# Designing a nanobody against an integrase SAM-like domain

The target, an integrase SAM-like N-terminal domain-containing protein from Nitrososphaerota, or possibly one domain of it: MINQRSVIIFNHAISSESTKTGYLNELKRFKEFYKIRDYDSLTTIEPKKLNIMIEDYIMSRIGKAERSSLNHSLSALDLFFSMNDITLNFKKIKKTQKQSCRC

The starting nanobody: QVQLVESGGGLVQPGGSLRLSCAASGISLDNYVVGWYRQAPGKQRELVARSSIRGVANYADSVKGRFTISRDNDKSTVYLQMNSLKPEDTAVYYCNIIDLGNLKDETDESWGQGTQVTVSS

Backbone model:
């Protein structure tokens, strides 16, 4: 069980244990892509930089991951940051993903 | 303040190649997002190519398979290899870098002055 405040807050929004596990795996993958050690550190990133990092992370996976996996990643990130009071621009990222997955 | 100097533009025939360079003086690019944008007369500036701090590139659909972004972080230089050039690629090309170092700090973005690329028969 992860005992970081940001994750505890995030988990309160999730009723299913399988969803908690799946979303945590997505958060772990994102954190490790940027070599960030813990989840609480994610909430301290300047929001404009964070939005760029998420955009680039999703773009790095287009063509390598299934669309459902990318949607799952976006859902986990959106929930994690919104529950930790961080507002991000997911609209642009979701539009780019939809265009790239038309193949 | 990071100064960016683009070079390598010029006049080329359709089907030709050019290699653009962007020198970023005095810094390592290890924690920078780097990119190339272009602006044709009467049009808005558009993304051409972008490379994340993890080195993964993405491209505008109109240039995929023809253009390649690369960088040498130790030489503080960003490159754009442009192959199979078309008249539609005629534009001023701008280098862009975004500092993702010190993740708590305000984002710092820098632009070059641009270099003209003209593709004409």
């Amino acid at each position: 069980m992860i005992n970081q405040r940001s994750v505890i807050i995030f988990n309160h929004a999730i009723s299913s244990e399988s969803t908690k596990t799946g979303y945590l795996n997505e958060l772990k993958r994102f954190k490790e892509f940027y070599k960030i050690r813990d989840y609480d550190s994610l909430t301290t990133i300047e929001p404009k930089k964070l939005n760029i990092m998420i955009e680039d992370y999703i773009m790095s996976r287009i063509g390598k991951a299934e669309r459902s996996s990318l949607n799952h990643s976006l859902s986990a990130l959106d929930l994690f940051f919104s529950m930790n009071d961080i507002t991000l621009n997911f609209k642009k990222i979701k539009k780019t993903q939809k265009q790239s997955c038309r193949c | 303040q990071v100064q960016l100097v683009e070079s390598g533009g010029g006049l080329v025939q359709p089907g030709g190649s050019l290699r653009l360079s962007c020198a970023a003086s005095g810094i390592s690019l290890d924690n920078y997002v780097v990119g190339w944008y272009r602006q044709a007369p009467g049009k808005q500036r558009e993304l051409v190519a972008r490379s994340s701090i993890r080195g993964v590139a993405n491209y505008a659909d109109s240039v995929k398979g023809r253009f390649t972004i690369s960088r040498d972080n130790d030489k503080s230089t960003v490159y754009l290899q442009m192959n199979s050039l078309k008249p539609e690629d005629t534009a001023v090309y701008y280098c862009n870098i975004i500092d993702l170092g010190n993740l708590k700090d305000e984002t710092d973005e820098s632009w070059g002055q641009g270099t003209q690329v003209t593709v004409s028969s």

Let's begin with the site, a largely helical surface mixing hydrophobic and charged residues. The nanobody's CDR3 lay over target I45, K49, I52 and M53, while its CDR2 reached target F33, Y34, D56, M59 and S60. Numbering runs sequentially along each chain, with no antibody scheme.

Every structure and binding effect here was computed, not measured. In each trial, a script mutated the best nanobody so far, which we'll call the incumbent, and the variant was compared with it.

## 1. V33L, K104T, E106P

The combination of V33L, K104T and E106P was predicted to impair binding. The larger L33 in CDR1 settled against target I52, which valine had only grazed. In CDR3, T104 kept lysine's contact with target T44, and position 106 stayed at the fringe. These contacts offered no clear reason for the loss, and the starting design remained the incumbent.

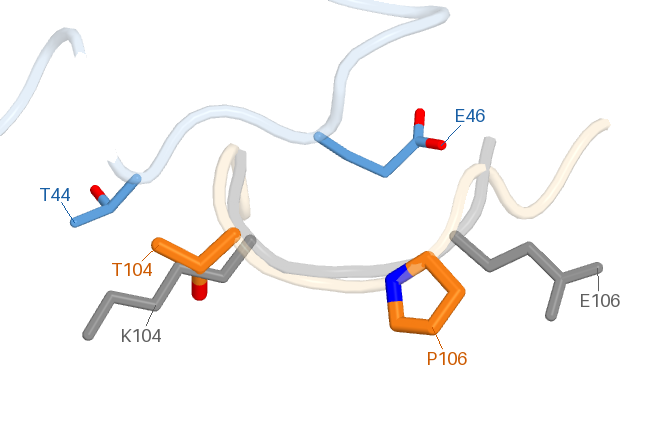
K104T and E106P beside target T44 and E46, with old side chains in gray, new ones in orange and target residues in blue. Here and below, any dashes link polar atoms that lie close in one sampled model; some don't hold up in repeat predictions, and the text doesn't count them.

## 2. R50M, R54F, L100Y, L103W

With R50M, R54F, L100Y and L103W, the nanobody was far less likely to bind, by the model. It could not be placed reliably, so we have only the old contacts to reason from. Methionine could not keep R50's salt bridge to target D56, and three new aromatic rings may have crowded the interface.

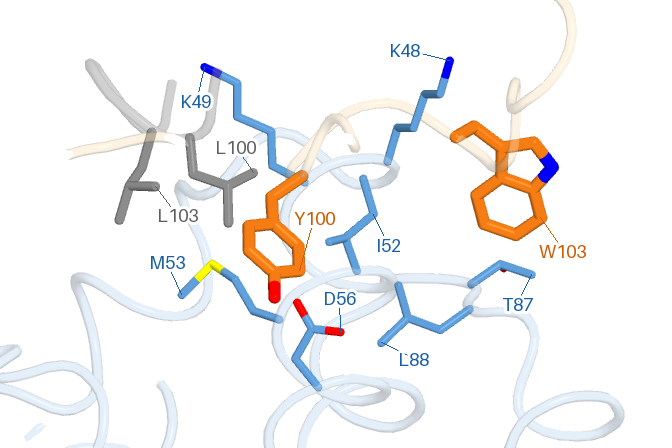
L103W and L100Y laid onto the incumbent's pose, with target K49, I52 and M53.

## 3. N58S, L103W

Pairing N58S with L103W was predicted to improve binding. In CDR3, L103 had touched target I45 and M53. Tryptophan lost a backbone hydrogen bond to target E46 but extended the packing to I36 and S41, suggesting that a broad ring suited this mostly hydrophobic patch. In CDR2, S58 kept contact with target M59 and added S100.

The pose shifted too, and binder R50 traded its salt bridge with target D56 for one with E55. Either mutation could have driven the gain, and both were carried forward.

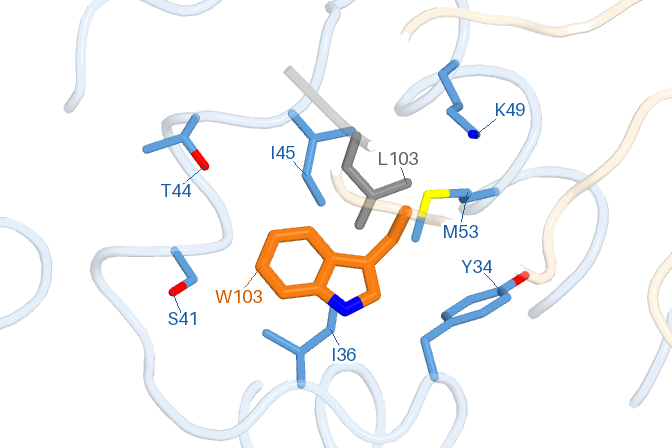
L103W among target I36, S41, I45 and M53.

## 4. V33L, R54K, S58N, W103L

Next came V33L, R54K and the reversions S58N and W103L, together predicted to impair binding. L103 lost target S41, N58 lost target S100, and L33 only brushed target D56, where valine had rested. K54 kept arginine's partners, so the thinner packing at the other positions seemed the likelier cause.

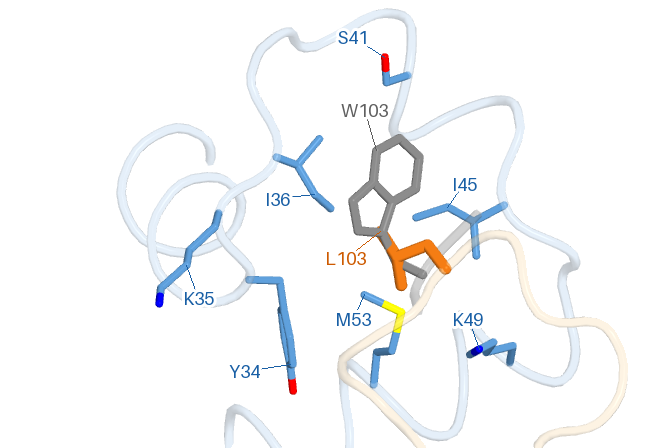
W103L with target I36, S41, I45 and M53.

## 5. V33H, E106P

By the model, V33H with E106P made binding much less likely. No dependable pose emerged. V33 had sat against target D56, where a bulkier, polar ring may not have fitted. E106 had scarcely met the target, although proline could have altered CDR3 by restricting its backbone.

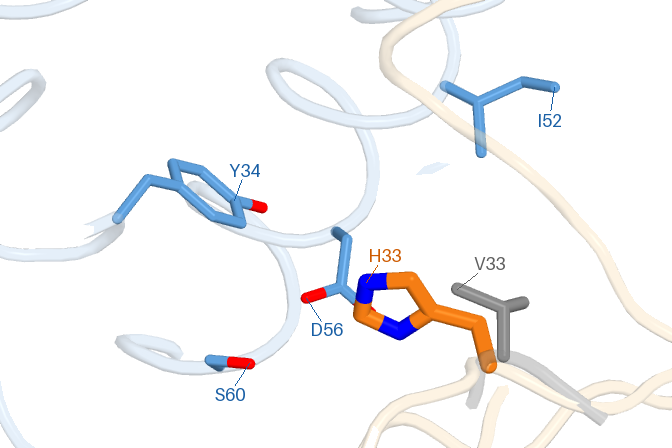
V33H superimposed on the incumbent's pose, near target Y34, I52, D56 and S60.

## 6. R54K, E106P, T107V

The variant carrying R54K, E106P and T107V was more likely to bind, by the model. Valine resembles threonine in shape but lacks its hydroxyl. V107 gave up side-chain hydrogen bonds, kept the backbone bond to target E46, and lay against target K48 and K49. A lysine's stem is hydrocarbon, so a small nonpolar neighbour plausibly suited that spot.

K54 still touched target F33 and S60, P106 remained peripheral, and binder V56 gained target I62. All three mutations entered the incumbent, with their separate contributions unresolved.

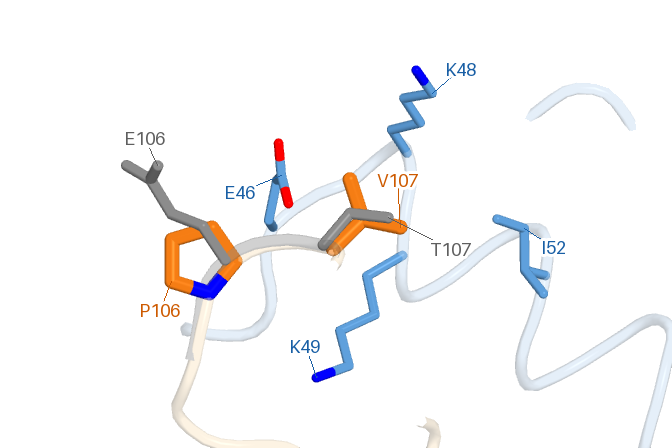
T107V and E106P alongside target E46, K48 and K49.

## 7. R50F, Y59W

Two CDR2 mutations, R50F and Y59W, were predicted to impair binding severely. The model found no convincing arrangement of the pair. Phenylalanine removed the charge that had paired with target E55, a plausible cost. Y59 had touched target C101 and shared a backbone hydrogen bond with target Q99, which the larger tryptophan may have disturbed.

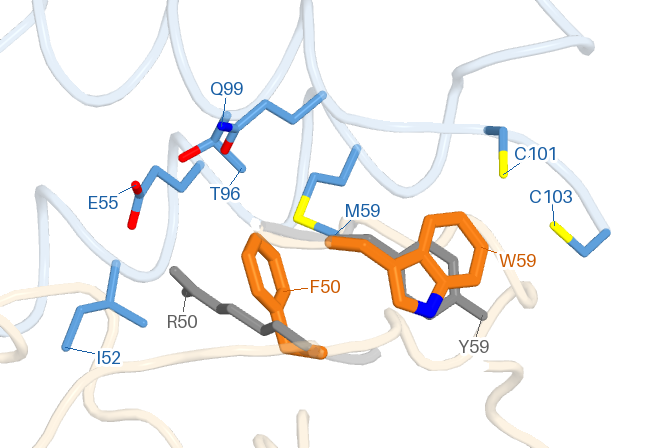
R50F and Y59W laid onto the incumbent's pose, with target E55, M59, Q99 and C101.

## 8. V33L, K54R, S58N, W103L

Combining V33L, K54R, S58N and W103L left the nanobody far less likely to bind, by the model. The pose moved, separating binder S52 from target M59 and binder I53 from target D56. R54, N58 and L103 each gained hydrogen bonding to the target's backbone. However, R54 sat near the like charge of target K35, and packing against target S41 and S100 vanished. Apparently the new bonds did not cover those costs.

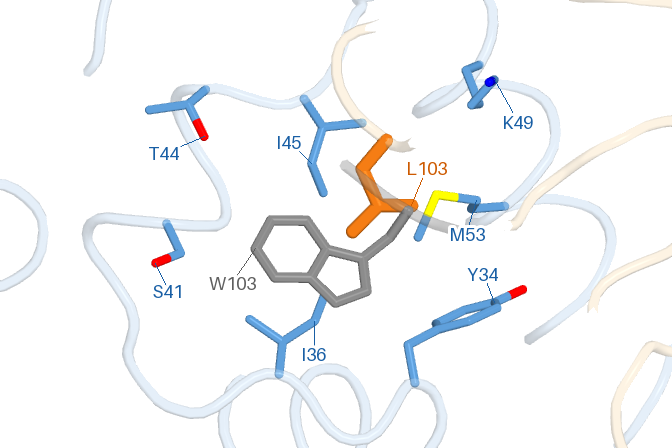
W103L near target I36, S41, I45 and M53.

## 9. S52N, P106S

S52N and P106S together were predicted to impair binding sharply. In CDR2, N52 preserved serine's contacts with target M59 and S60 and added a hydrogen bond to the backbone of target D56. But look next door: binder V56 lost target S60, I62 and R102. Accommodating asparagine may have displaced that neighbour. S106 stayed marginal, though removing proline might have loosened CDR3.

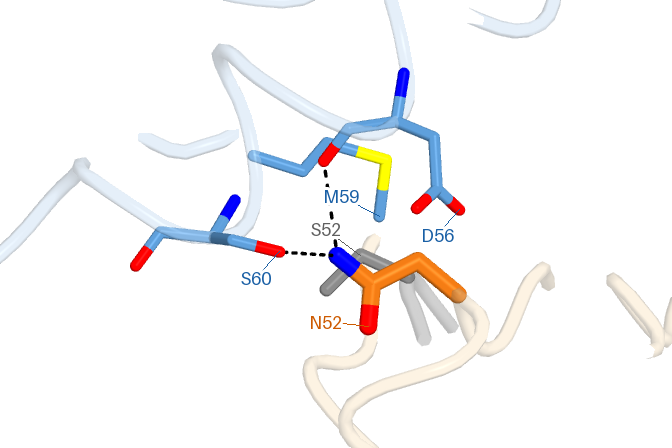
S52N beside target D56, M59 and S60.

## 10. V33L, K54E, W103L, V107T

The model judged a variant with V33L, K54E, W103L and V107T much less likely to bind. E54 formed a salt bridge with target K35 but left F33 and S60, and in the shifted pose binder S52 lost target M59 and S60. L33 moved from target D56 to I52, L103 missed target S41 and M53, and T107 no longer lay against the target's lysines. An attractive charge pair seemed poor compensation for that packing.

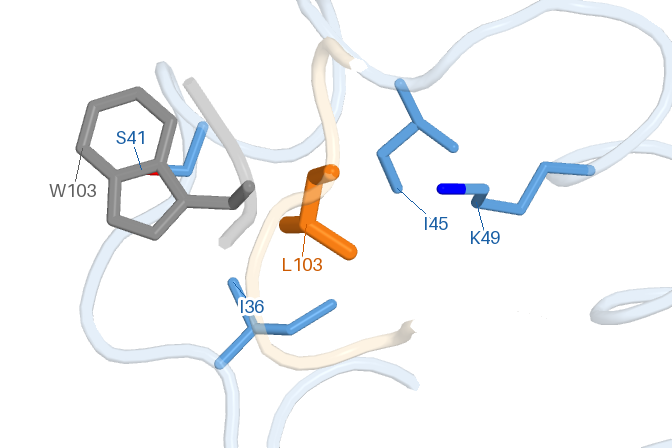
W103L with the old binder laid onto the new pose, showing target I36, S41, I45 and K49.

## 11. S58K, N102E, V107A

Introducing S58K, N102E and V107A was predicted to impair binding greatly. With no trustworthy pose, any explanation is tentative. Lysine may have been too long for serine's place by target M59 and S100, and alanine offered less surface to target K48 and K49. N102 had bonded to target K49 through its backbone, so glutamate's effect was unclear.

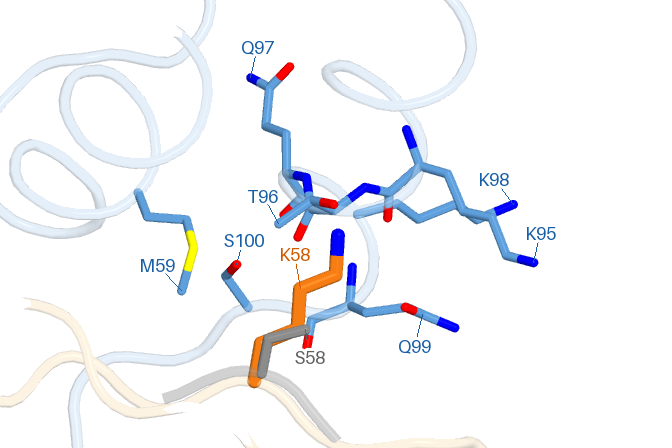
S58K superimposed on the incumbent's pose, with target M59, K98, Q99 and S100.

## 12. V56E, L100E

After V56E and L100E, binding was far less likely, by the model. The variant's position on the target was left uncertain. V56 had touched target M59 and I62, among others, while L100 had nestled among target Y34, K49, I52, M53 and D56. Burying a charge costs favourable interactions with water, and E100 may also have been repelled by target D56.

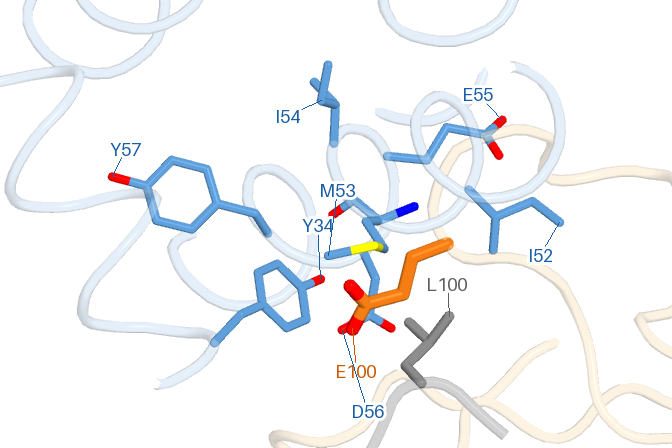
L100E laid onto the incumbent's pose, among target Y34, I52, M53 and D56.

## 13. S28T, N31G, R50K, G101R

Together, S28T, N31G, R50K and G101R were predicted to improve binding. K50 preserved the salt bridge to target E55 and added packing against M59, though it remained near the positive target K92. Binder V56 lost target I62.

The other mutated positions made no lasting contact before or after. That made K50 the most visible explanation, but effects on loop shape or overall charge could not be excluded. All four mutations were carried forward.

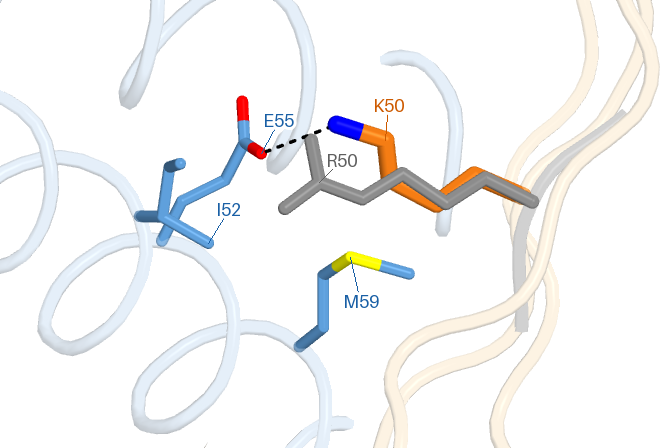
R50K beside target I52, E55 and M59.

## 14. S52K, K54L, W103D, D105Q

The set S52K, K54L, W103D and D105Q was predicted to impair binding heavily. No reliable complex was obtained. Aspartate replaced the ring covering target I36, I45 and M53 with a small charged group, probably a poor match. Lysine may also have overfilled serine's place by target M59 and S60. Any effects of L54 and Q105 could not be separated out.

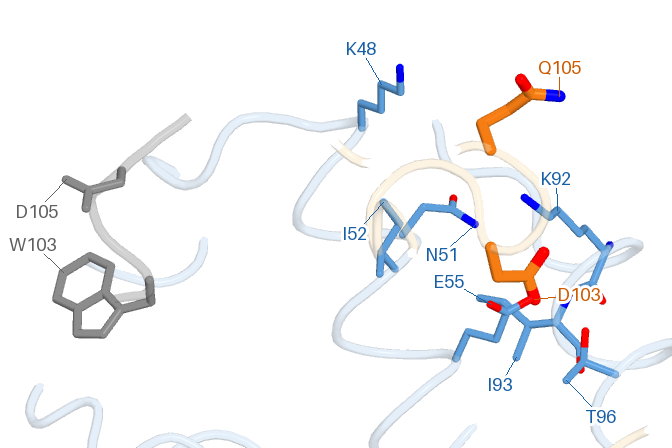
W103D and D105Q superimposed on the incumbent's pose, with target K48, N51, I52 and E55.

## 15. K50R, K54E, S58N, W103L

With K50R, K54E, S58N and W103L, the design became much less likely to bind, by the model. E54 paired with target K64, and N58 hydrogen-bonded to the target's backbone at T96 and Q99. Meanwhile R50 kept its salt bridge but lost target M59, L103 lacked the ring's contacts with target S41 and I45, and binder S52 lost its hydrogen bond to target S60. Again, new polar contacts apparently failed to offset a disturbed fit.

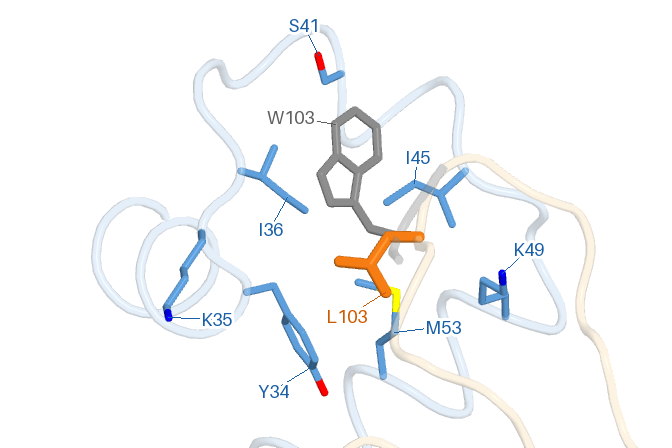
W103L among target Y34, I36, S41, I45 and M53.

## 16. S58N, V107H

S58N plus V107H was predicted to impair binding. N58 touched target S100 just as serine had, whereas H107 kept none of valine's contacts with target E46, K48 and K49. Binder V33, K50 and L100 also lost some packing, although L100 gained target Y34. The contacts pointed toward a poorly fitting histidine without proving it responsible.

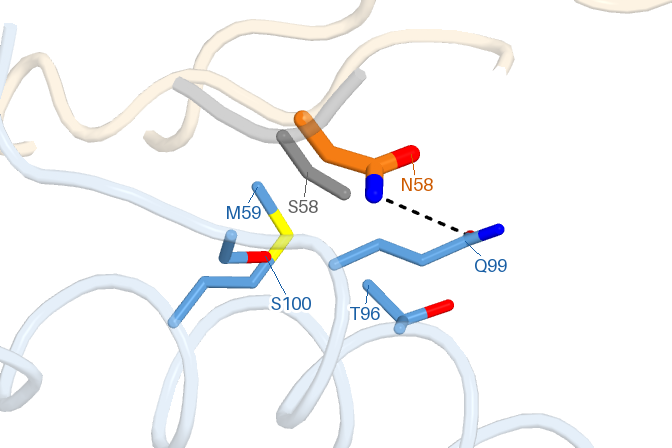
S58N near target M59, T96, Q99 and S100.

## 17. V33L, S58N, W103L, V107T

By the model, V33L, S58N, W103L and V107T made the nanobody far less likely to bind. N58 gained a hydrogen bond to target S100, but T107 disengaged, L103 lost target S41, and L33 merely skimmed target D56. Binder L100 also came away from target I52, suggesting a general loosening of CDR3.

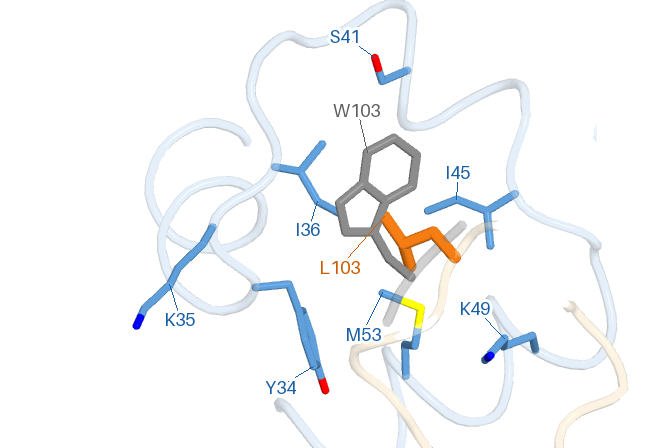
W103L beside target I36, S41, I45 and M53.

## 18. K54L, V56R, S58H

Changing CDR2 with K54L, V56R and S58H was predicted to impair binding. L54 retained target F33 and S60, and H58 spread across target M59, T96 and Q99 while hydrogen-bonding to S100. R56 kept valine's partners but brought a positive charge close to target K64. That repulsion may have outweighed the broader contact.

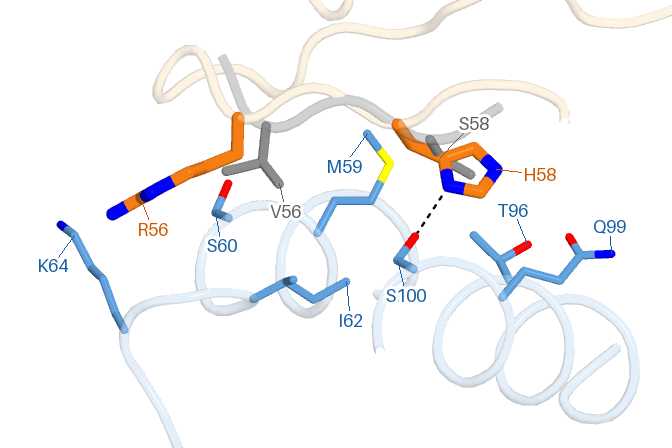
V56R and S58H with target M59, S60, K64, Q99 and S100.

## What this target wants from a binder

The best design overall came from trial 13: QVQLVESGGGLVQPGGSLRLSCAASGITLDGYVVGWYRQAPGKQRELVAKSSIKGVASYADSVKGRFTISRDNDKSTVYLQMNSLKPEDTAVYYCNIIDLRNWKDPVDESWGQGTQVTVSS

It carried S28T, N31G, R50K, R54K, N58S, G101R, L103W, E106P and T107V. Its interface was predicted with confidence, and by the model it was far more likely to bind than the starting nanobody.

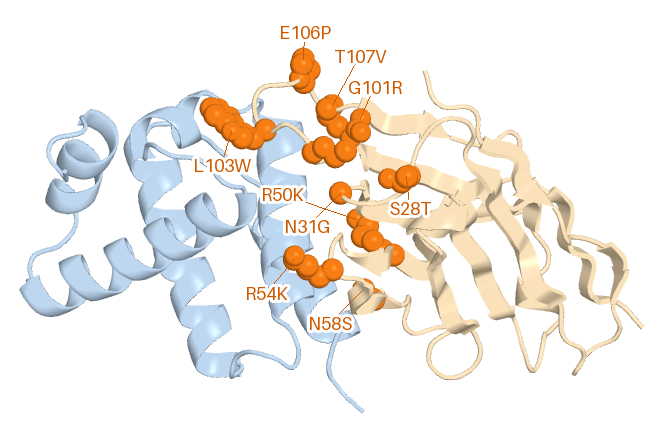
The whole final complex, with the target in pale blue, the binder in pale orange and side chains that differ from the start as orange spheres.

So what can we take away? Mutations always came in groups, so each preference is an inference. L103W and E106P both appeared in losing as well as winning combinations.

In CDR3, the predictions favoured hydrophobic side chains sized to their patches: tryptophan at 103 over target I36, I45 and M53, leucine at 100 against target I52 and M53, and valine at 107 along target K48 and K49. Around them, binder I98 touched target I52, the backbones of N102 and D105 bonded to target K49, and E109 paired with target K48.

In CDR2, they favoured a positive residue at 50 facing target E55, with lysine in the best design, and lysine at 54 against target F33 and S60. Compact residues suited the surface around target M59, S60 and S100: serine at 52 and 58, and valine at 56. In CDR1, every variant that enlarged V33 fared worse.

The predictions argued against acidic residues at binder positions 54, 56, 100 and 103, against removing the charge at 50, and against enlarging the compact residues. Above all, they favoured preserving the packing of CDR2 and CDR3 together over gaining a hydrogen bond or salt bridge at its expense.